# Designing a minibinder against an endonuclease domain-containing protein from Conexibacter

Target sequence: MVRHHELPRPQTNAIVHGREVDAWWPSARLAVELDGWQDHGTRRAFQRDREKANSLAERGVTLLRFTHHDTVDRPAAVAGQISRMLERAASS

Starting binder: MKKEKKKIKKEIKKLLDKTDFKYNPKLMYELLSLIKNTKDPRFKFIRRLVEFILKSKDEDEKELVGIIVIILLKKILRSQ

The two are predicted to dock like this:
Amino acid sequence: MVRHHELPRPQTNAIVHGREVDAWWPSARLAVELDGWQDHGTRRAFQRDREKANSLAERGVTLLRFTHHDTVDRPAAVAGQISRMLERAASS
Amino acid sequence: MKKEKKKIKKEIKKLLDKTDFKYNPKLMYELLSLIKNTKDPRFKFIRRLVEFILKSKDEDEKELVGIIVIILLKKILRSQ
Repeated sequence: MVRHHELPRPQTNAIVHGREVDAWWPSARLAVELDGWQDHGTRRAFQRDREKANSLAERGVTLLRFTHHDTVDRPAAVAGQISRMLERAASS
Repeated sequence: MKKEKKKIKKEIKKLLDKTDFKYNPKLMYELLSLIKNTKDPRFKFIRRLVEFILKSKDEDEKELVGIIVIILLKKILRSQ
């Protein structure tokens, strides 16, 4: 990967097709959600999460969702995955 | 205890208002100083991420994990 190329900056707390996401890279059509400190496992919340993901996918938006454990235990891996997605979009 | 949390949140908000999502080591050190003695476990996680950023030698990694820190701080500010 060419190191000189600056990473694009995301919009945080962005509204993408009517859905709020934690970070949004428009040029890569990449949305990222980080689970916070408390996940609510209610059936209705679970269904809304699924509906959000499906709706964004229909519109060509890639949604990556990382758990608390992902970010706490493996920050390099999370950053690497986001970086690779941004690189892929730039070369397409 | 509530007053301490409110004070820390106010200072974090000031710090976030200075950023435009560009990695800045001064901001990371200021953040560490603000949360150094906090008892809220969410800030322990933030501290670990900032320390990871400061040790990293990969500029893209620093920038992306920095964005993660900002998102998590915003979630803390919006809670309660």

All structures and binding changes described here are computational predictions, not experimental observations.

## Glutamate 61 to leucine

Glu61, in the binder's fourth helix, rests against target Ala76. Replacing it with leucine seems, in the prediction, to hurt binding.

Leucine still reaches Ala76, but binder Phe52 loses that contact, and the salt bridge between binder Asp60 and target Arg3 disappears. Position 61 may be exposed enough to solvent that a hydrophobic side chain offers little while disturbing its neighbors. The starting binder remains the parent sequence.

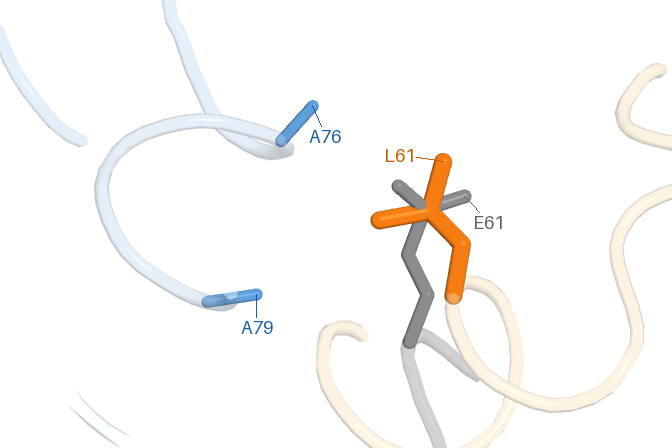
Glutamate 61 to leucine beside target Ala76 and Ala79, with the old side chain in gray, the new one in orange and target residues in blue. Each close-up shows one of several predicted models, with close polar atoms joined by dashes; the text follows the consensus of the predictions, so the two can differ.

## Aspartate 20 to glutamine and phenylalanine 52 to isoleucine

Asp20, in a binder loop, makes a backbone hydrogen bond with target Arg9, while Phe52 in the third helix covers target Pro75 and Ala76. The double variant is predicted to engage the target less strongly than the parent sequence.

Gln20 keeps the hydrogen bond, but Ile52 reaches only Pro75. A branched side chain probably covers this patch less well than a flat ring, although the lost charge at position 20 could also matter. Neither replacement is kept.

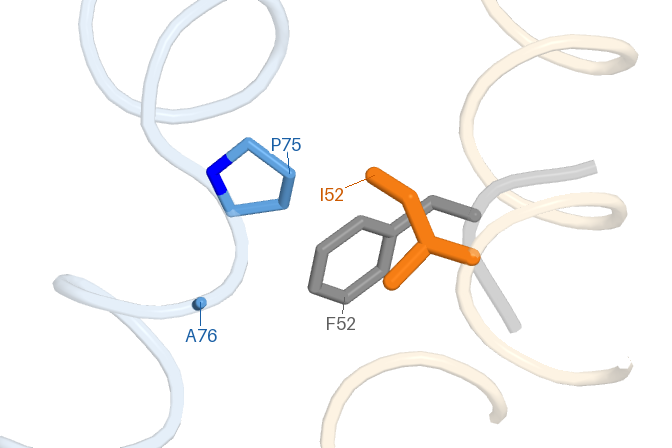
Phenylalanine 52 to isoleucine, with target Pro75 and Ala76.

## Phenylalanine 45 to lysine

Phe45, in the binder's third helix, lies against target Trp37, His68, Thr71 and Val72. Here lysine keeps predicted binding steady.

Lys45 gives up Thr71, retains the other neighbors and adds a hydrogen bond to His68. That polar contact may offset the loss of the ring, suggesting that the site does not require an aromatic residue. With no gain, Phe45 stays for the next variant.

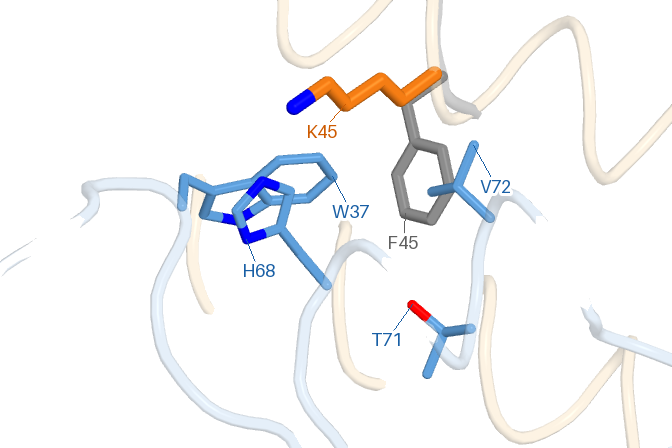
Phenylalanine 45 to lysine, with target Trp37, His68, Thr71 and Val72.

## Arginine 42 to phenylalanine and glutamate 61 to tyrosine

Binder Arg42, in the third helix, leans on target Trp37, and binder Glu61 meets target Ala76. With both replacements included, the binder is expected to underperform the parent sequence by a wide margin.

Phe42 still contacts Trp37, but Tyr61 finds no stable partner. Binder Phe52 also separates from target Pro75, and binder Asp60 from target Arg3 and Leu7. The bulky tyrosine may unsettle this region, though its effect cannot be separated from that of Phe42. Both are discarded.

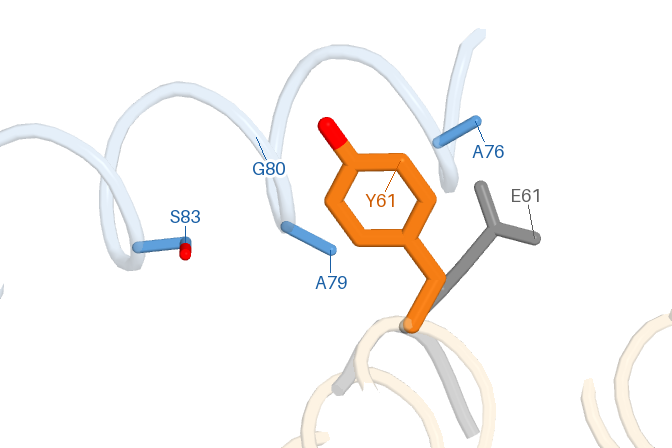
Glutamate 61 to tyrosine, with target Ala76, Ala79, Gly80 and Ser83.

## Arginine 48 to glutamine

Arg48, in the binder's third helix, touches target Val72. Glutamine at this position has a neutral influence on modelled binding.

Gln48 keeps the Val72 contact, which plausibly needs only the nonpolar stem that both side chains share. The parent sequence is unchanged.

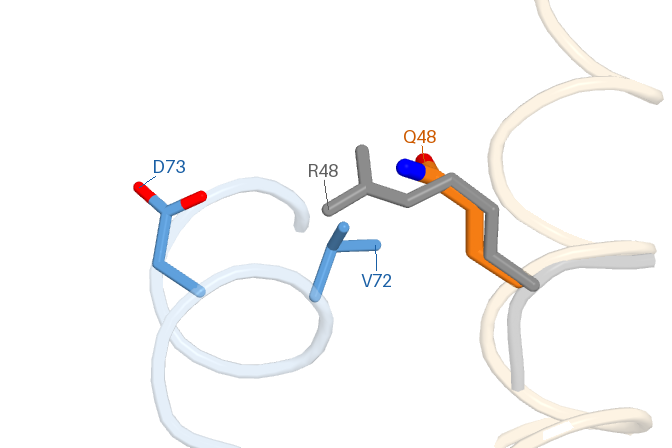
Arginine 48 to glutamine, with target Val72 and Asp73.

## Phenylalanine 45 to glutamine

This replacement again removes the binder ring that sits among target Trp37, His68, Thr71 and Val72. Glutamine appears to help binding in the model.

Gln45 hydrogen bonds to both Trp37 and His68 while staying against Val72. Elsewhere, binder Lys22 gains a salt bridge with target Glu6, and binder Ile68 reaches target Val78. An amide can both donate and accept hydrogen bonds, whereas lysine only donates, which may explain why glutamine gains where lysine merely matches phenylalanine. This variant becomes the parent sequence.

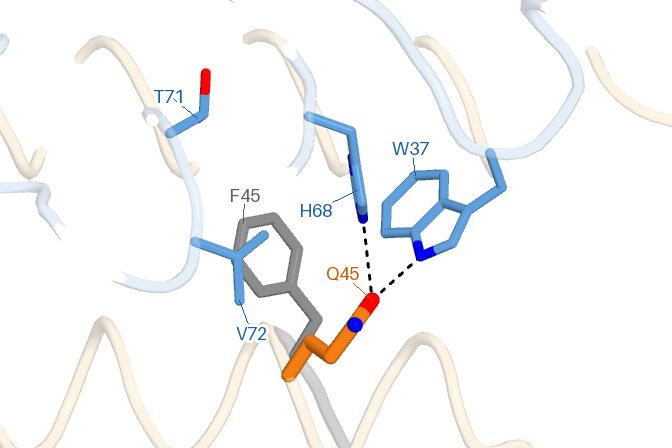
Phenylalanine 45 to glutamine, with target Trp37, His68, Thr71 and Val72.

## Arginine 48 to lysine

In the new parent sequence, binder Arg48 forms a salt bridge with target Asp73. The lysine variant is predicted to engage the target about as strongly.

Lysine preserves the positive charge and the bridge. Together with the earlier glutamine result, this suggests that position 48 tolerates various long polar side chains. Arginine is retained.

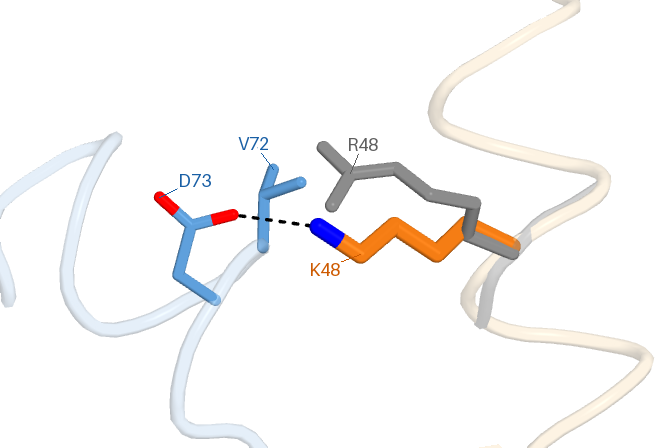
Arginine 48 to lysine, with target Val72 and Asp73.

## Aspartate 60 to valine

Asp60, in the binder's fourth helix, now contacts only target Leu7. Valine leaves computed binding roughly where it was.

Val60 also meets Leu7. A hydrophobic partner for leucine sounds attractive, but the contact may be too peripheral to reward it. The replacement is not carried forward.

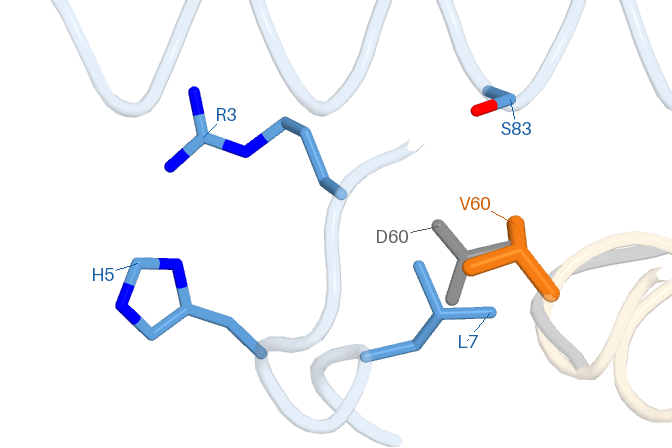
Aspartate 60 to valine, with target Arg3, His5, Leu7 and Ser83.

## Glutamate 61 to glutamine and isoleucine 67 to tyrosine

Binder Glu61 only grazes target Ala76 and Ala79, while Ile67, in the same helix, rests on target Pro10. With both replacements, the binder is expected to track the parent sequence closely.

Gln61 stays just as marginal, and Tyr67 extends to target Arg9 as well as Pro10. Glutamine preserves glutamate's length and polarity, and the target loop seems to leave room for a ring, though opposing effects could be cancelling. Neither is adopted.

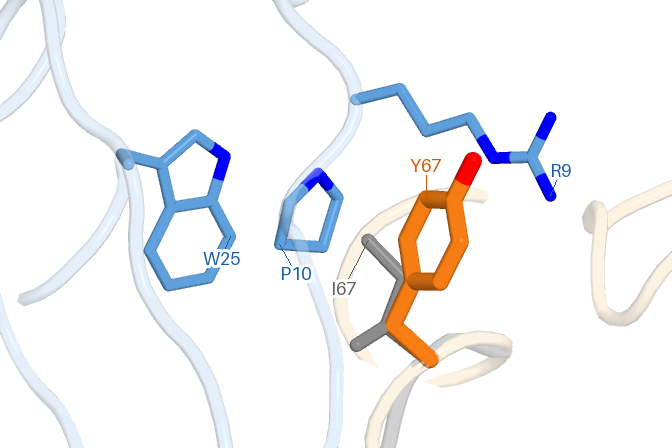
Isoleucine 67 to tyrosine, with target Arg9, Pro10 and Trp25.

## Isoleucine 71 to histidine

Ile71, in the binder's fourth helix, sits against target Asp22 and Leu34. Histidine here strongly disfavors predicted binding.

His71 has the same neighbors, so the local contacts alone do not explain the drop. A polar ring may be costly to bury beside Leu34. Farther away, binder Asp20 and Lys22 lose salt bridges with target Arg9 and Glu6, and binder Arg42 leaves target Trp37. Isoleucine stays.

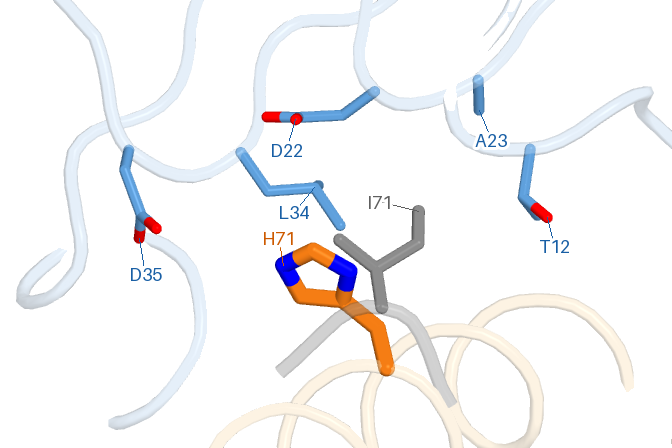
Isoleucine 71 to histidine, with target Thr12, Asp22, Ala23, Leu34 and Asp35.

## Phenylalanine 21 to tyrosine and isoleucine 68 to leucine

Phe21, in a binder loop, has no lasting target contact in this parent sequence, whereas Ile68 in the fourth helix touches target Leu34 and Val78. Together the replacements seem to help predicted binding.

Tyr21 likewise has no steady partner, while Leu68 adds target Thr71. Binder Leu72 regains target Leu34 and binder Lys74 gains a hydrogen bond to target Asn13, although the salt bridges from binder Asp20 and Lys22 disappear. Leucine's different branching may fit this largely hydrophobic patch better, but no variant separates its contribution from tyrosine's. Both enter the parent sequence.

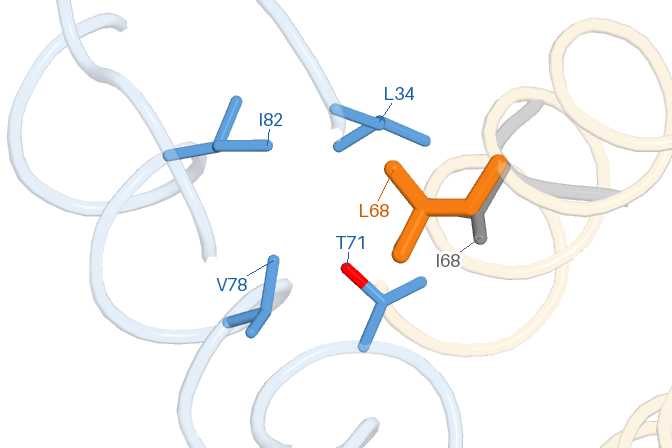
Isoleucine 68 to leucine, with target Leu34, Thr71, Val78 and Ile82.

## Aspartate 60 to valine in the updated parent sequence

Binder Asp60 now forms a salt bridge with target Arg3 as well as touching Leu7. The valine variant is modelled to bind about as strongly as the parent sequence.

Val60 keeps Leu7 and loses the bridge, while binder Asp20 regains its pairing with target Arg9. Exposed salt bridges often contribute little because water competes for the charges, which would fit both results with valine. Aspartate is retained.

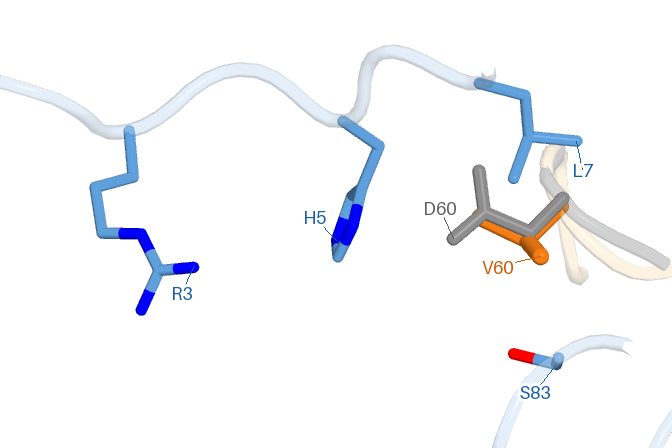
Aspartate 60 to valine, with target Arg3, His5, Leu7 and Ser83.

## Isoleucine 67 to valine

Binder Ile67 lies against target Pro10. Shortening it to valine makes little difference to predicted binding.

Val67 still reaches the proline, although binder Glu63 loses target Leu7. Since the variant containing the larger Tyr67 is also neutral, size appears to matter little here. The parent sequence stands.

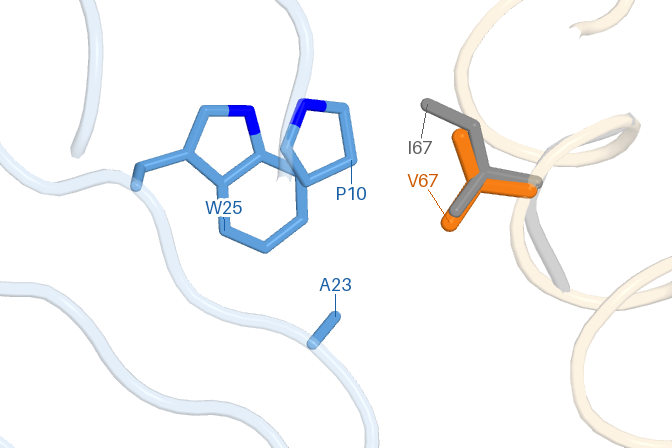
Isoleucine 67 to valine, with target Pro10, Ala23 and Trp25.

## Lysine 75 to phenylalanine

Lys75, in the binder's fourth helix, forms a salt bridge with target Asp22, hydrogen bonds to the backbone of target Leu34 and lies along that residue. With phenylalanine, the binder is expected to fall far below the parent sequence.

Phe75 touches target Leu34, Gly36 and Trp37 but can make neither polar bond. Binder Gln45 also loses its hydrogen bond to target His68, and binder Arg78 its bridge to target Glu20. The ring probably covers polar groups without satisfying them, a cost its new contacts cannot repay. Lysine stays.

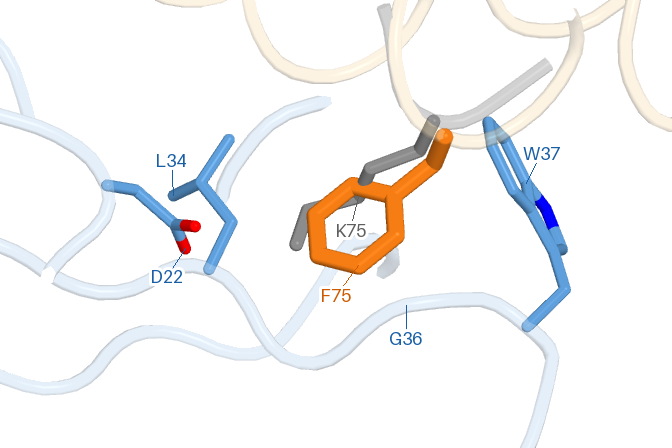
Lysine 75 to phenylalanine, with target Asp22, Leu34, Gly36 and Trp37.

## Glutamine 45 to tyrosine and glutamate 61 to aspartate

Binder Gln45 hydrogen bonds to target Trp37 and His68 and touches Val72, while binder Glu61 skims target Ala76 and Ala79. This pair of replacements strongly disfavors binding in the model.

Tyr45 keeps the same neighbors without the hydrogen bonds, Asp61 remains marginal, and binder Leu68 loses target Val78. Giving up the amide is a plausible cause, but aspartate forms helices less readily than glutamate and may share responsibility. Both are dropped.

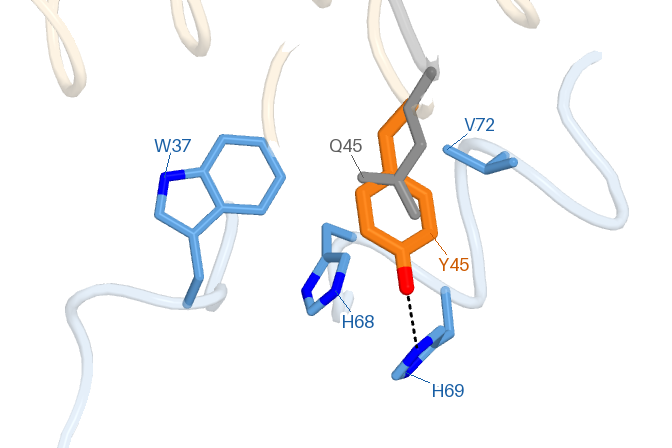
Glutamine 45 to tyrosine, with target Trp37, His68, His69 and Val72.

## Phenylalanine 52 to tyrosine and lysine 74 to arginine

Binder Phe52 covers target Pro75 and Ala76, and Lys74, in the fourth helix, hydrogen bonds to target Thr12 and Asn13. These conservative-looking replacements seem to hurt predicted binding badly.

Tyr52 loses Ala76, as isoleucine does at this position, and Arg74 merely touches Thr12 without hydrogen bonding. The added hydroxyl and the broader guanidinium group may each fit poorly, and either could dominate. Neither is kept.

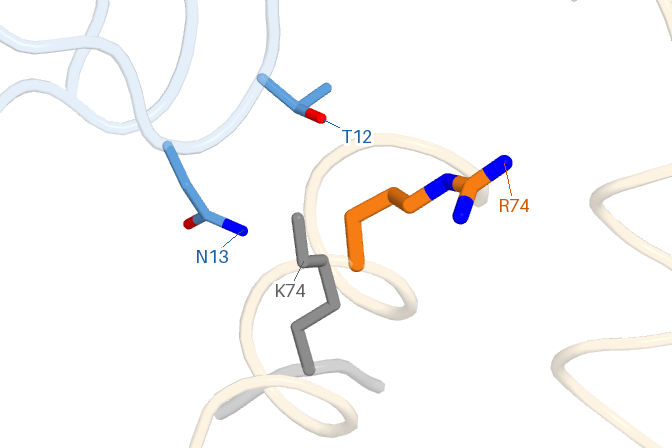
Lysine 74 to arginine, with target Thr12 and Asn13.

## Arginine 78 to lysine

Arg78, near the binder's C terminus, forms a salt bridge with target Glu20. The lysine variant is predicted to engage the target about as strongly as the parent sequence.

Lys78 loses the bridge and only brushes target Asn13, suggesting that this outlying charge pair contributes little. Arginine remains.

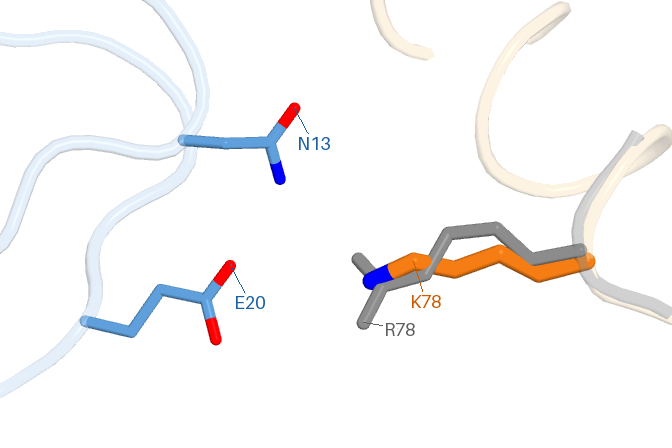
Arginine 78 to lysine, with target Asn13 and Glu20.

## The resulting binder

The best design carries phenylalanine 21 to tyrosine, phenylalanine 45 to glutamine and isoleucine 68 to leucine. It is predicted to bind better than the starting binder, and its interface is modelled with confidence.

Final binder: MKKEKKKIKKEIKKLLDKTDYKYNPKLMYELLSLIKNTKDPRFKQIRRLVEFILKSKDEDEKELVGILVIILLKKILRSQ

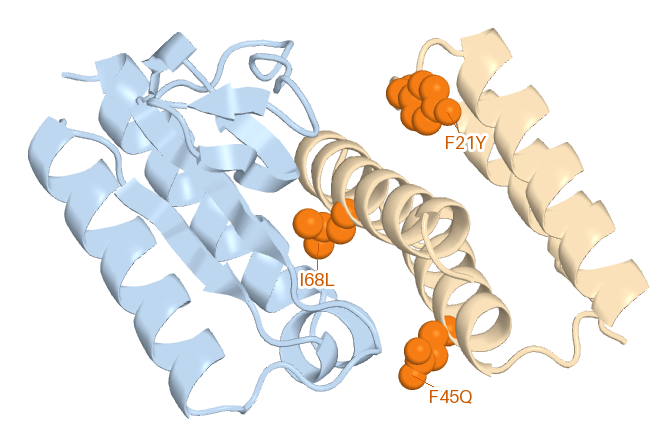
The whole final complex, with the target in pale blue, the binder in pale orange and side chains that differ from the start as orange spheres.

## What this target wants from a binder

The predictions favor a hydrophobic center on the binder's fourth helix, with Leu68, Ile71 and Leu72 gathered around target Leu34. The support for Leu68 comes from a variant that also introduces Tyr21. Binder Leu49, Leu64 and Val65 extend this surface along the target helix running from Pro75 to Ser83, and binder Ile76 meets target Trp37, although these positions are untested.

Beside that center, the predictions favor specific polar groups: glutamine at binder position 45 for target Trp37 and His68, and lysine at position 75 for target Asp22 and the Leu34 backbone. Binder Phe52 and Lys74 also appear worth preserving, as does a long polar residue at position 61, though much of that evidence comes from paired replacements.

Binder positions 48, 60, 67 and 78 tolerate the replacements tried, with no predicted gain. The clearest things to avoid are a polar ring at position 71, an aromatic ring in place of Lys75 and, less severely, leucine at position 61. On this target, the predictions appear to reward matching each side chain to its local chemistry more than simply adding contacts.